A nanobody against a RelE/ParE family toxin, one replacement at a time

The target is a type II toxin-antitoxin system toxin of the RelE/ParE family, from Chromatiaceae, and the chain shown may be one domain of it: MRVHWHPSARDEADLAAAFYQRQREGLGRRFLDSLDDAVARASARPGIYPTLAPGIRKCRLKTFPYALVFRGEREIQILAVMHARRTPDYWRNRA
The binder is a nanobody of 123 residues, and this was its starting sequence: QVQLQESGGGLVQAGGSLRLSCAASGRILSFRVMGWFRQAPGKEREFVTAINESGVPINYADSVKGRFTISRDNAKNTAYLQMNSLKPEDTAVYYCAGSVVLRAERASDFLYWGQGTQVTVSS

This is the structural model for those sequences.
């Protein structure tokens, strides 16, 4: 399964990891592990995740208040690593 | 899983040279910064140098300036530390580290660490 990252989504992932690392040693790595788990889940069975827009779905991280916003089936494109409190459509110009 | 693997350590006479390599694997996103730290017996781990994703060194510890050079090959996802004019004081375990922070210089800025490679400089 091929996974592609929008540059802004990568920035969001990196900034979130840095934020958690500043909170506690090891927490940034836990965030990235949770993110990797979410990417794996979205990649394995993309169609089970709820849609936000035509062709665009959301997969929540298990232990952090973030979700992957992604599209695709055989190739997955990550559009955002979205905090739960953000407006849900700020990523639309990335699609 | 993400792994950093150091290589190139060993025993060398004072005045000699070594080149350390750090290969990163399993990383979904590339590191913004790759760095080198070292720890001598009984001492705290200290920053040696780091390099950003554009291949520009961020800093060098004063004790190694002019003797050590960091470089990076993004295609191989590998960082290198060329160590010249080695001194017994350079004897330490050298650790590679990776960060997602753009200006990472403190150990707390680095999320991933290698196992370390021993460098021993004899008289």
């Amino acid at each position: 399964m091929r996974v592609h990252w929008h540059p802004s989504a990568r920035d969001e992932a990196d900034l979130a990891a840095a934020f958690y690392q500043r909170q506690r040693e090891g927490l940034g790595r836990r965030f990235l592990d949770s993110l990797d788990d979410a990417v794996a889940r979205a990649s394995a069975r993309p169609g089970i995740y709820p849609t936000l827009a035509p062709g665009i779905r959301k997969c929540r991280l298990k232990t952090f208040p973030y979700a992957l916003v992604f599209r695709g089936e055989r190739e997955i494109q990550i559009l955002a690593v979205m905090h739960a409190r953000r407006t849900p459509d700020y990523w639309r110009n990335r699609a | 899983q993400v792994q950093l693997q150091e290589s190139g350590g060993g025993l060398v006479q004072a005045g000699g040279s070594l080149r350390l390599s750090c290969a990163a694997s399993g990383r979904i996103l590339s590191f913004r910064v790759m760095g080198w730290f070292r720890q001598a017996p009984g001492k705290e781990r200290e920053f040696v140098t780091a390099i950003n994703e554009s291949g520009v060194p961020i800093n060098y510890a004063d004790s190694v300036k002019g003797r050590f050079t960091i470089s990076r090959d993004n295609a191989k996802n590998t960082a290198y530390l060329q160590m010249n004019s080695l001194k017994p004081e350079d004897t330490a375990v050298y650790y590679c580290a990776g960060s997602v922070v753009l200006r990472a210089e403190r150990a707390s800025d680095f999320l991933y660490w290698g196992q370390g490679t021993q460098v021993t400089v004899s008289s």

Both chains are numbered sequentially from their first residue, so the nanobody numbers follow no antibody scheme. The structures and effects described here are computed from a structural model; they are likely, but nobody has verified them at the bench.

The site lies mostly on the target's helices, with W5 contributed by a strand. It is a mixed surface. Acids D11, D14, D33 and D36 sit among the bases R10 and R29, with greasy or small patches at W5, A17, A18, L32 and V39. In the starting model, CDR1 of the binder covered one side: I28 lay against the target's D36, L29 against W5 and R10, the backbone of S30 hydrogen-bonded to R10, and R32 formed salt bridges with D11 and D14 despite having the like-charged R10 close by. CDR3 covered the rest, with V100 against D14, L111 against Q21 and G28, and Y112 against R29 and L32. Each mutant below is compared with the template, meaning the best design so far.

The first mutant carried V56->D, in CDR2. It was predicted to have no effect on binding, and the template stayed as it was. V56 had no steady contact with the target, and neither did D56. A new negative charge probably matters little where no target residue is within reach.

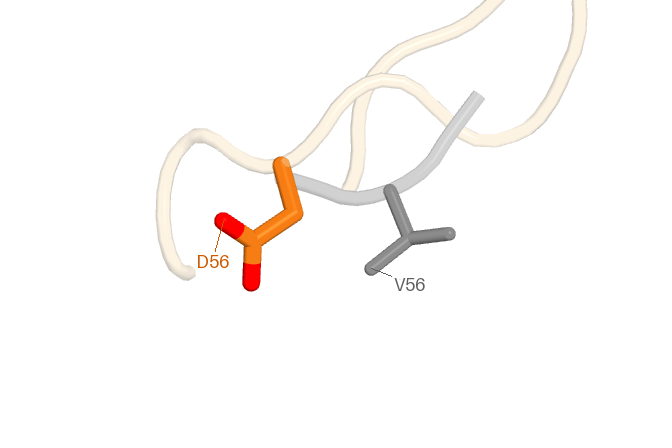
V56->D in close-up, old side chain gray and new one orange; target residues would be blue, but none is close enough to be drawn. Throughout, dashed lines are the polar contacts of just the one model drawn; the text counts only contacts that most of the models share.

Next came L29->E, in CDR1. This mutant was likely a looser binder than the template, by the model's prediction, and was set aside. L29 had rested on the target's W5 and R10. With glutamate there, the model gave no placement reliable enough to read new contacts from. A plausible reason is that a charged side chain is a poor substitute for a greasy one beside a tryptophan, even with an arginine nearby.

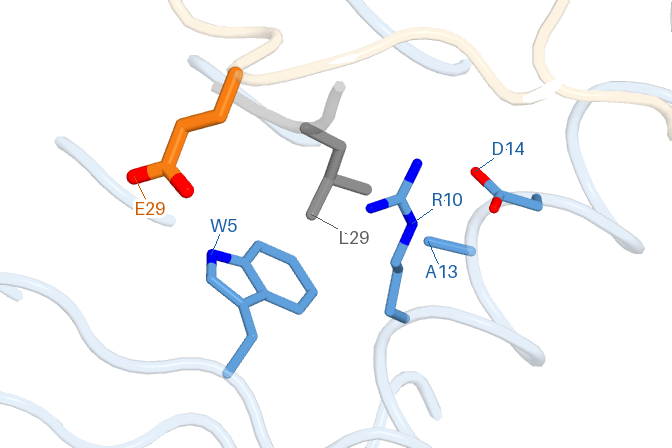
L29->E laid onto the earlier design's pose, with the target's W5, R10, A13 and D14.

The third mutant was F110->H, in CDR3. Relative to the template, binding was predicted to be weakened, so F110 stayed. The phenylalanine had only grazed the target's Q21, and the histidine mutant had no dependable pose. So slight a contact does not explain the loss; perhaps the more polar ring suited the loop itself less well.

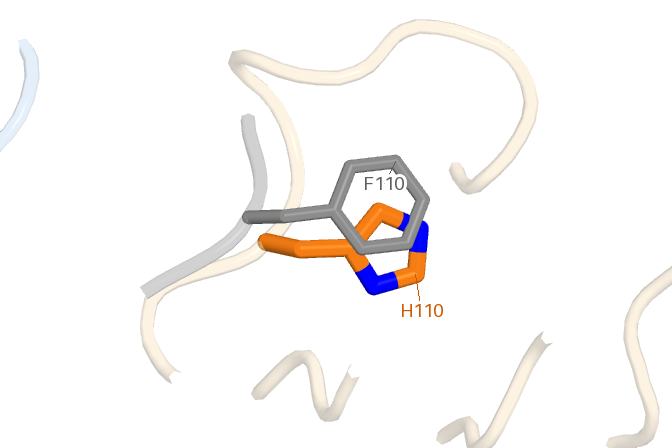
F110->H in close-up, with no target residue close enough to be drawn.

R103->N, also in CDR3, was predicted to improve binding, and it was carried forward into a new template. Neither R103 nor N103 held a steady contact with the target. The one recorded gain was elsewhere, where the binder's R32 now also lay against the target's D14. Removing a positive charge may have eased repulsion from a target that has many basic residues, but the contacts do not establish that.

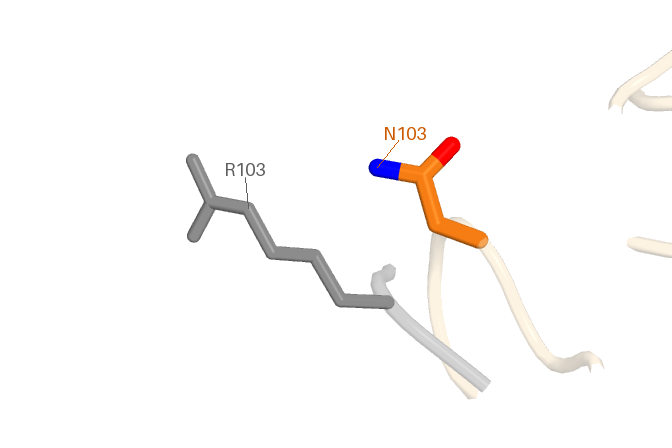
R103->N in close-up, with no target residue close enough to be drawn.

On that template, I28->H in CDR1 was tried. The mutant was likely on par with the template, as modelled, and was not kept. That is surprising from the contacts. I28 had packed against the target's D36 and V39, while H28 held nothing steadily, and the neighboring R27 lost both its packing on L32 and its salt bridge with D36. The contacts alone do not explain why so little changed.

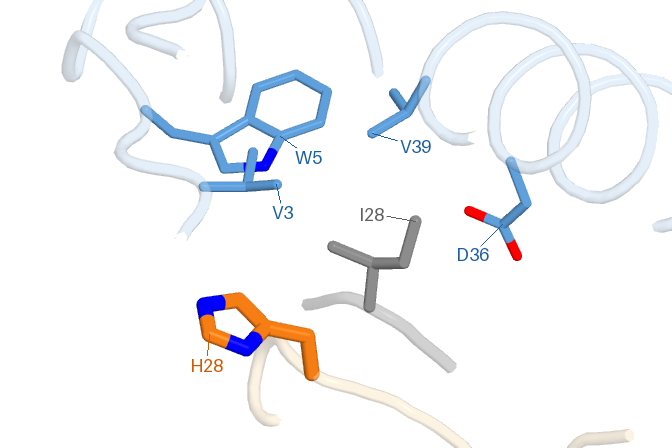
I28->H in close-up, with the target's V3, W5, D36 and V39.

R27->Y came next, one position earlier in CDR1. Its predicted binding was weakened relative to the template, which stayed in place. R27 had packed on the target's L32 and paired with D36. Y27 kept the first contact but not the salt bridge, and I28 let go of V39. The likely cost was the positive charge: tyrosine can cover a leucine, but it cannot neutralize an acid.

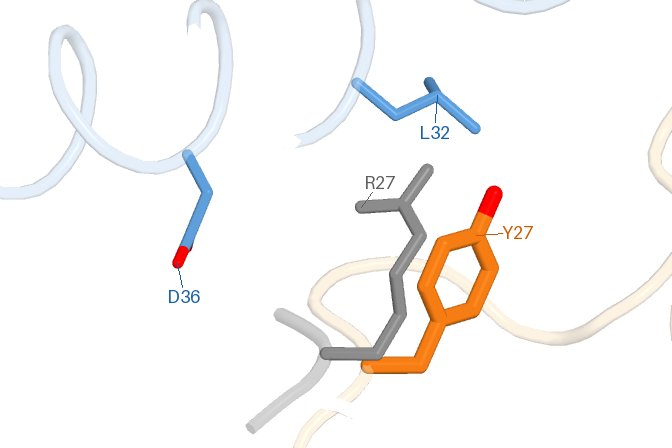
R27->Y in close-up, with the target's L32 and D36.

In CDR3, V100->Y was predicted to weaken binding by a large margin, and it was rejected. V100 had packed against the target's D14. The tyrosine mutant had no pose the model could trust, so its contacts cannot be described. Size is the simplest suspect, since a small side chain had been exchanged for a much bulkier one.

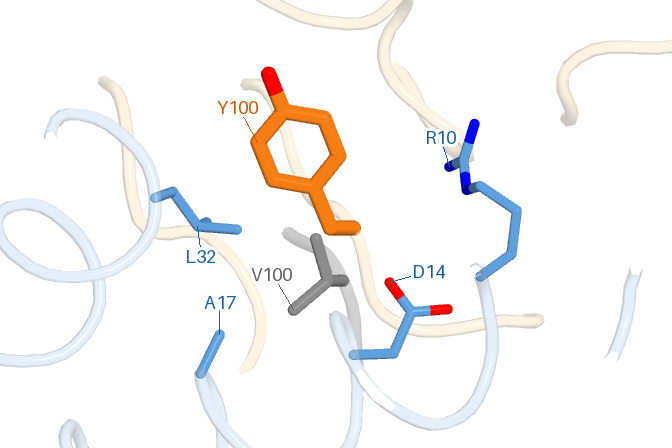
V100->Y in close-up, with the target's R10, D14, A17 and L32.

D109->E, further along CDR3, was likely a tighter binder than the template, again by prediction, and it became part of the new one alongside N103. Neither D109 nor E109 held a steady contact with the target. The replacement kept the negative charge and only lengthened the side chain, so an effect on the loop's own shape is possible, but the contacts offer no explanation.

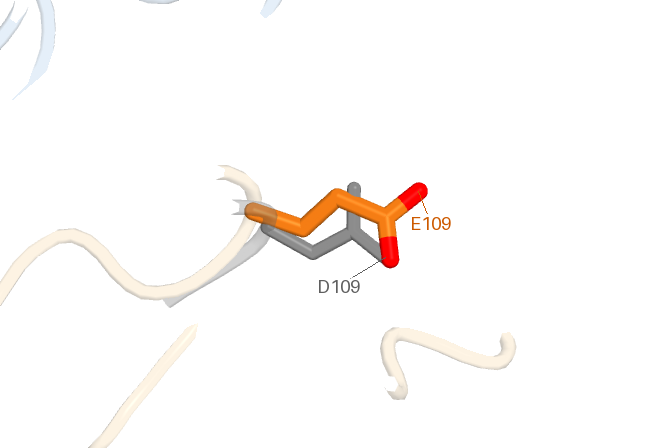
D109->E in close-up, with no target residue close enough to be drawn.

The next mutant was V101->L. Relative to the template, its predicted binding was far weaker, and V101 was retained. This one gained a contact: V101 had only brushed the target's A18, while L101 packed on it. Elsewhere, the backbone of S108 lost its hydrogen bond to Q21, and L111 came away from L32. The extra bulk may have pushed the rest of CDR3 out of place, costing more than the new contact returned.

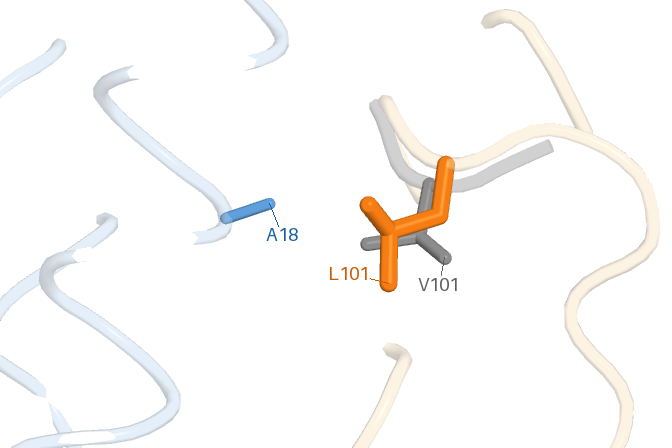
V101->L in close-up, with the target's A18.

R32->K, in CDR1, was predicted to weaken binding greatly, and it was dropped. R32 had packed on the target's R10 and D14 and formed salt bridges with D11 and D14. Lysine carries the same positive charge, yet the mutant had no reliable pose. Charge alone therefore seems insufficient here; arginine's larger charged group is probably better at serving two acids at once.

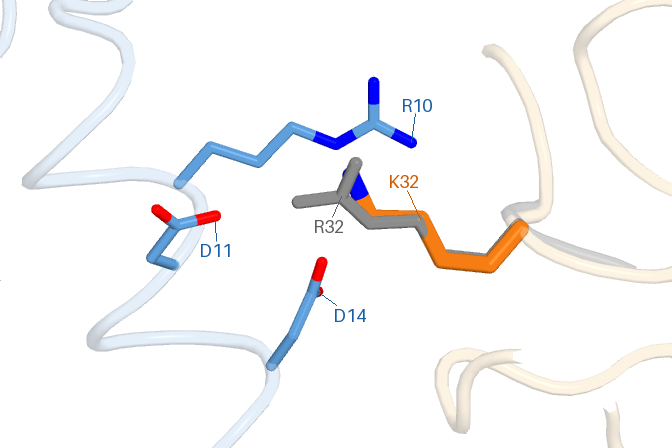
R32->K laid onto the earlier design's pose, with the target's R10, D11 and D14.

V56->D was then tried again, now on the template carrying N103 and E109. The mutant was likely on par with that template, in the model's estimate, and was not adopted. As before, neither side chain held a steady contact with the target, which fits a position lying outside the interface.

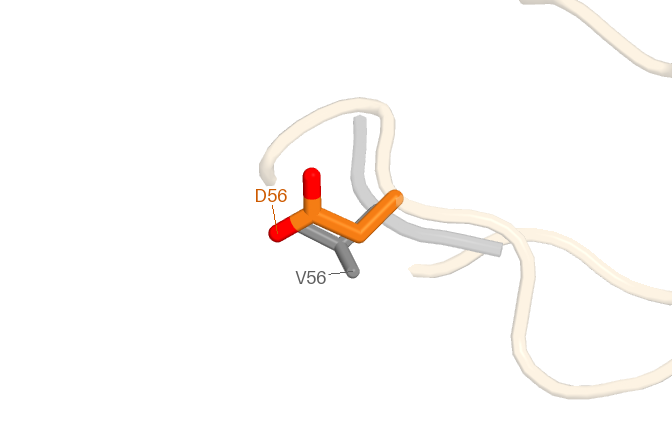
V56->D on the later template, with no target residue close enough to be drawn.

R27->Y also returned on this template. The predicted call was once more weakened binding relative to the template, and R27 remained. Both the arginine and the tyrosine packed on the target's L32. S30 gained a hydrogen bond to R10, but I28 lost V39 and V100 lost L32. No salt bridge from R27 was present in this template's model, so a lost pair cannot be blamed directly; a positive charge near D36 may still have been helpful.

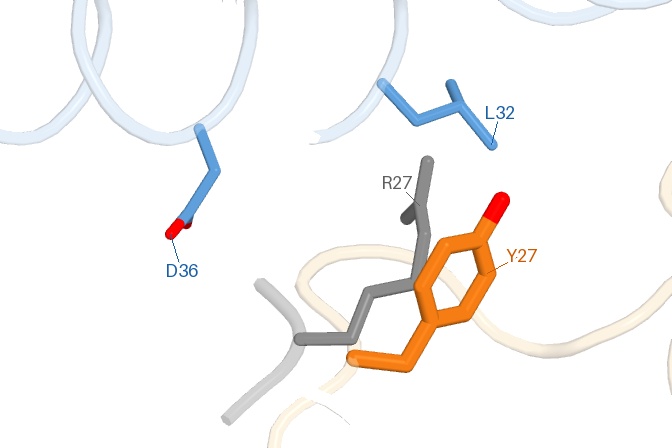
R27->Y on the later template, with the target's L32 and D36.

Position 100 was then revisited with V100->F, which was predicted to weaken binding severely and was discarded. V100 now packed on both D14 and L32 of the target, and the phenylalanine mutant had no trustworthy pose. Phenylalanine lacks tyrosine's hydroxyl, yet both failed by a wide margin, which again points to size.

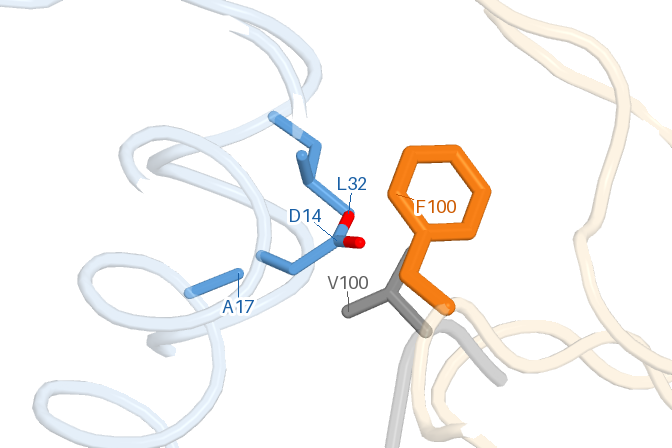
V100->F in close-up, with the target's D14, A17 and L32.

L111->F, in CDR3, was likely a tighter binder than the template, as computed, and it was carried forward to join N103 and E109. L111 had packed on the target's Q21, G28, R29 and L32. F111 kept all four and added A17. The likely reason is that a larger, flat, greasy side chain covered more of this surface.

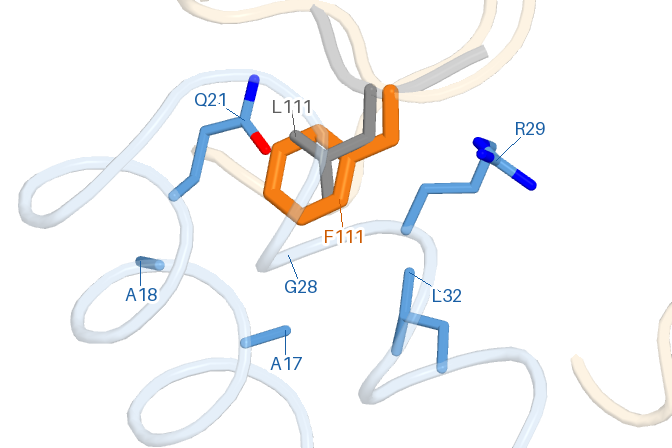
L111->F in close-up, with the target's A17, A18, Q21, G28, R29 and L32.

On the template with all three replacements, F31->I was tested in CDR1. Predicted binding was far weaker than the template's, and F31 was kept. F31 had merely grazed the target's R10, and I31 touched nothing steadily. The larger losses were in its neighbors: R27 gave up L32 and its salt bridge with D36, and L29 gave up R10. The aromatic ring may have been holding the loop in shape.

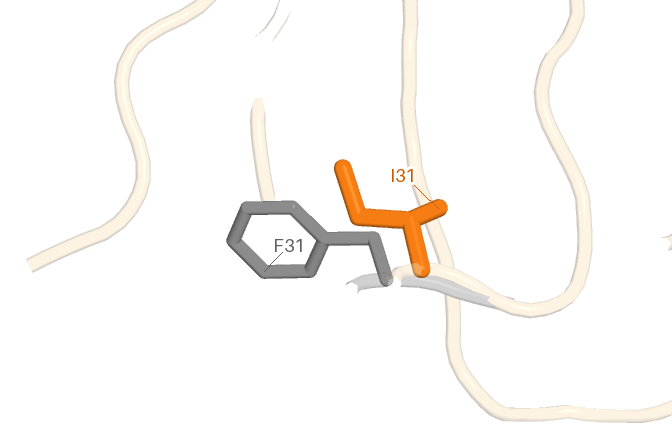
F31->I in close-up, with no target residue close enough to be drawn.

F31->Q, at the same position, was also predicted to weaken binding by a large margin, and it went no further. Q31 made no steady contact. R27 again lost L32, and over in CDR3 Y112 lost its hydrogen bond to the target's D33. A greasy isoleucine and a polar glutamine had both failed, so the missing aromatic ring is the reason that fits both.

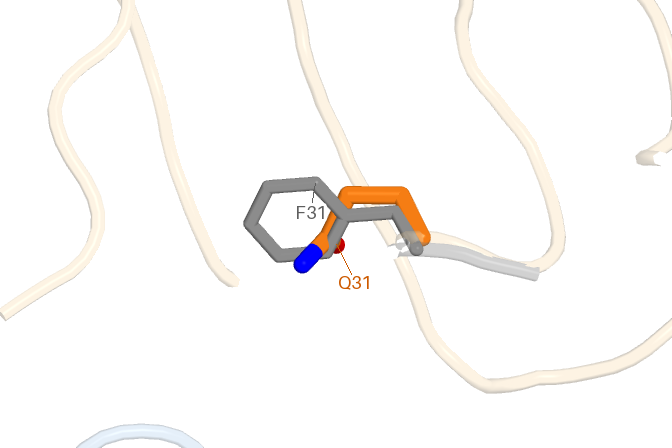
F31->Q in close-up, with no target residue close enough to be drawn.

Y112->W, in CDR3, was likely a much looser binder than the template, by prediction, and was turned down. Y112 had packed on the target's R29 and L32, and its side chain had hydrogen-bonded to D33 and to the backbone of R29. W112 kept the packing but neither hydrogen bond, while R27 lost L32 and I28 lost D36. Tryptophan's greater bulk may have disturbed the fit.

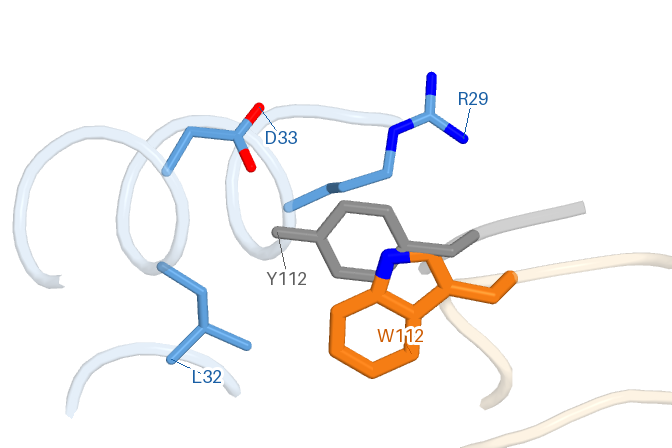
Y112->W in close-up, with the target's R29, L32 and D33.

F111->V put a smaller side chain where phenylalanine had recently been installed. Relative to the template, predicted binding was far weaker, so F111 stayed. V111 still packed on the target's Q21 and G28 but lost A17, R29 and L32, and V100 lost L32 as well. Valine is probably too small to span this patch.

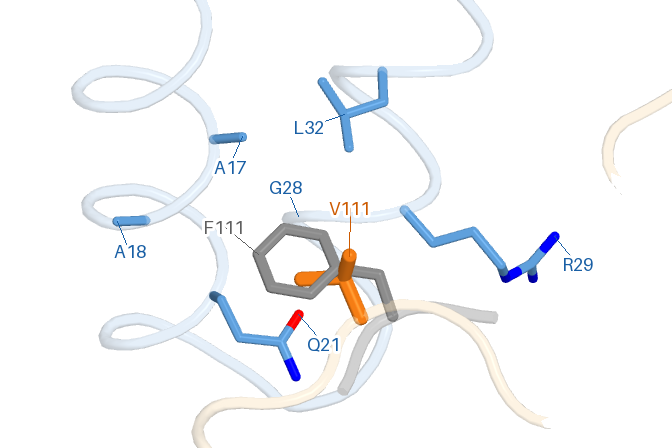
F111->V in close-up, with the target's A17, A18, Q21, G28, R29 and L32.

Y112->N was predicted to have no effect on binding, and the template was left unchanged. N112 barely reached the target's R29, so the packing and both hydrogen bonds of Y112 were gone, as was E53's salt bridge with R10. In exchange, R27 gained a hydrogen bond to the backbone of L32 and a salt bridge with D33, and the backbone of I28 gained one to D36. Those gains may have offset the losses. They also suggest that the missing hydrogen bonds alone did not sink the tryptophan mutant.

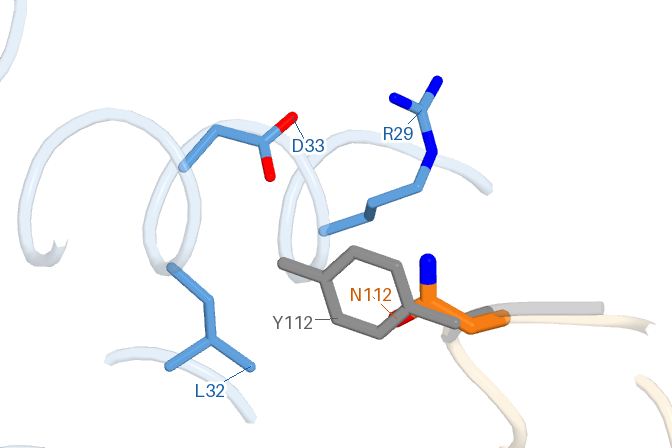
Y112->N in close-up, with the target's R29, L32 and D33.

That leaves the starting nanobody with three replacements, R103->N + D109->E + L111->F, as the best design overall, predicted to bind far better than the start: QVQLQESGGGLVQAGGSLRLSCAASGRILSFRVMGWFRQAPGKEREFVTAINESGVPINYADSVKGRFTISRDNAKNTAYLQMNSLKPEDTAVYYCAGSVVLNAERASEFFYWGQGTQVTVSS

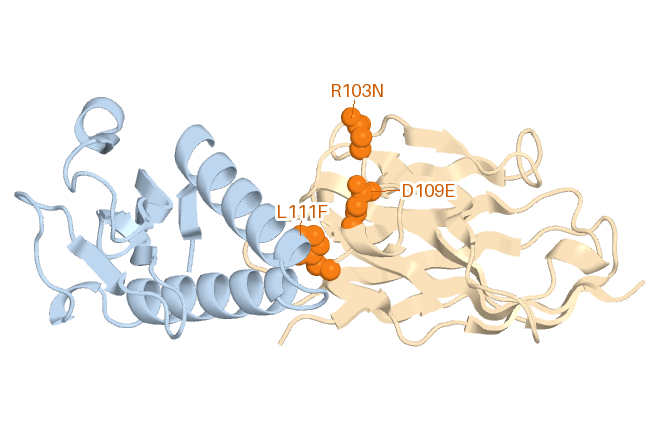
The whole final complex, target pale blue and binder pale orange, with the side chains that differ from the start as orange spheres.

What, then, does this target want from a binder? The predictions favor an arginine at position 32, facing the target's D11 and D14, since even lysine was a poor stand-in. They favor arginine over tyrosine at 27, near L32 and D36. At 29 they prefer leucine to glutamate against W5 and R10. Phenylalanine at 31 is worth keeping although it hardly meets the target, because neither a greasy nor a polar replacement sufficed.

In CDR3, the predictions favor a broad aromatic at 111, lying across A17, Q21, G28, R29 and L32, with leucine next best and valine too small. They favor compact valines at 100 and 101, where every larger side chain tried was costly. Phenylalanine at 110 also did better than histidine. At 112, tyrosine makes good contacts but is not clearly required: asparagine held even, while tryptophan is best avoided. Position 28 tolerated histidine despite the lost packing, and position 56 seems indifferent to aspartate.

The gains at 103 and 109 carry a different lesson. Each was isolated in its own mutant, yet neither residue holds the target steadily, so their benefit is predicted but not explained. Contacts are a good guide to this surface, though not a complete one.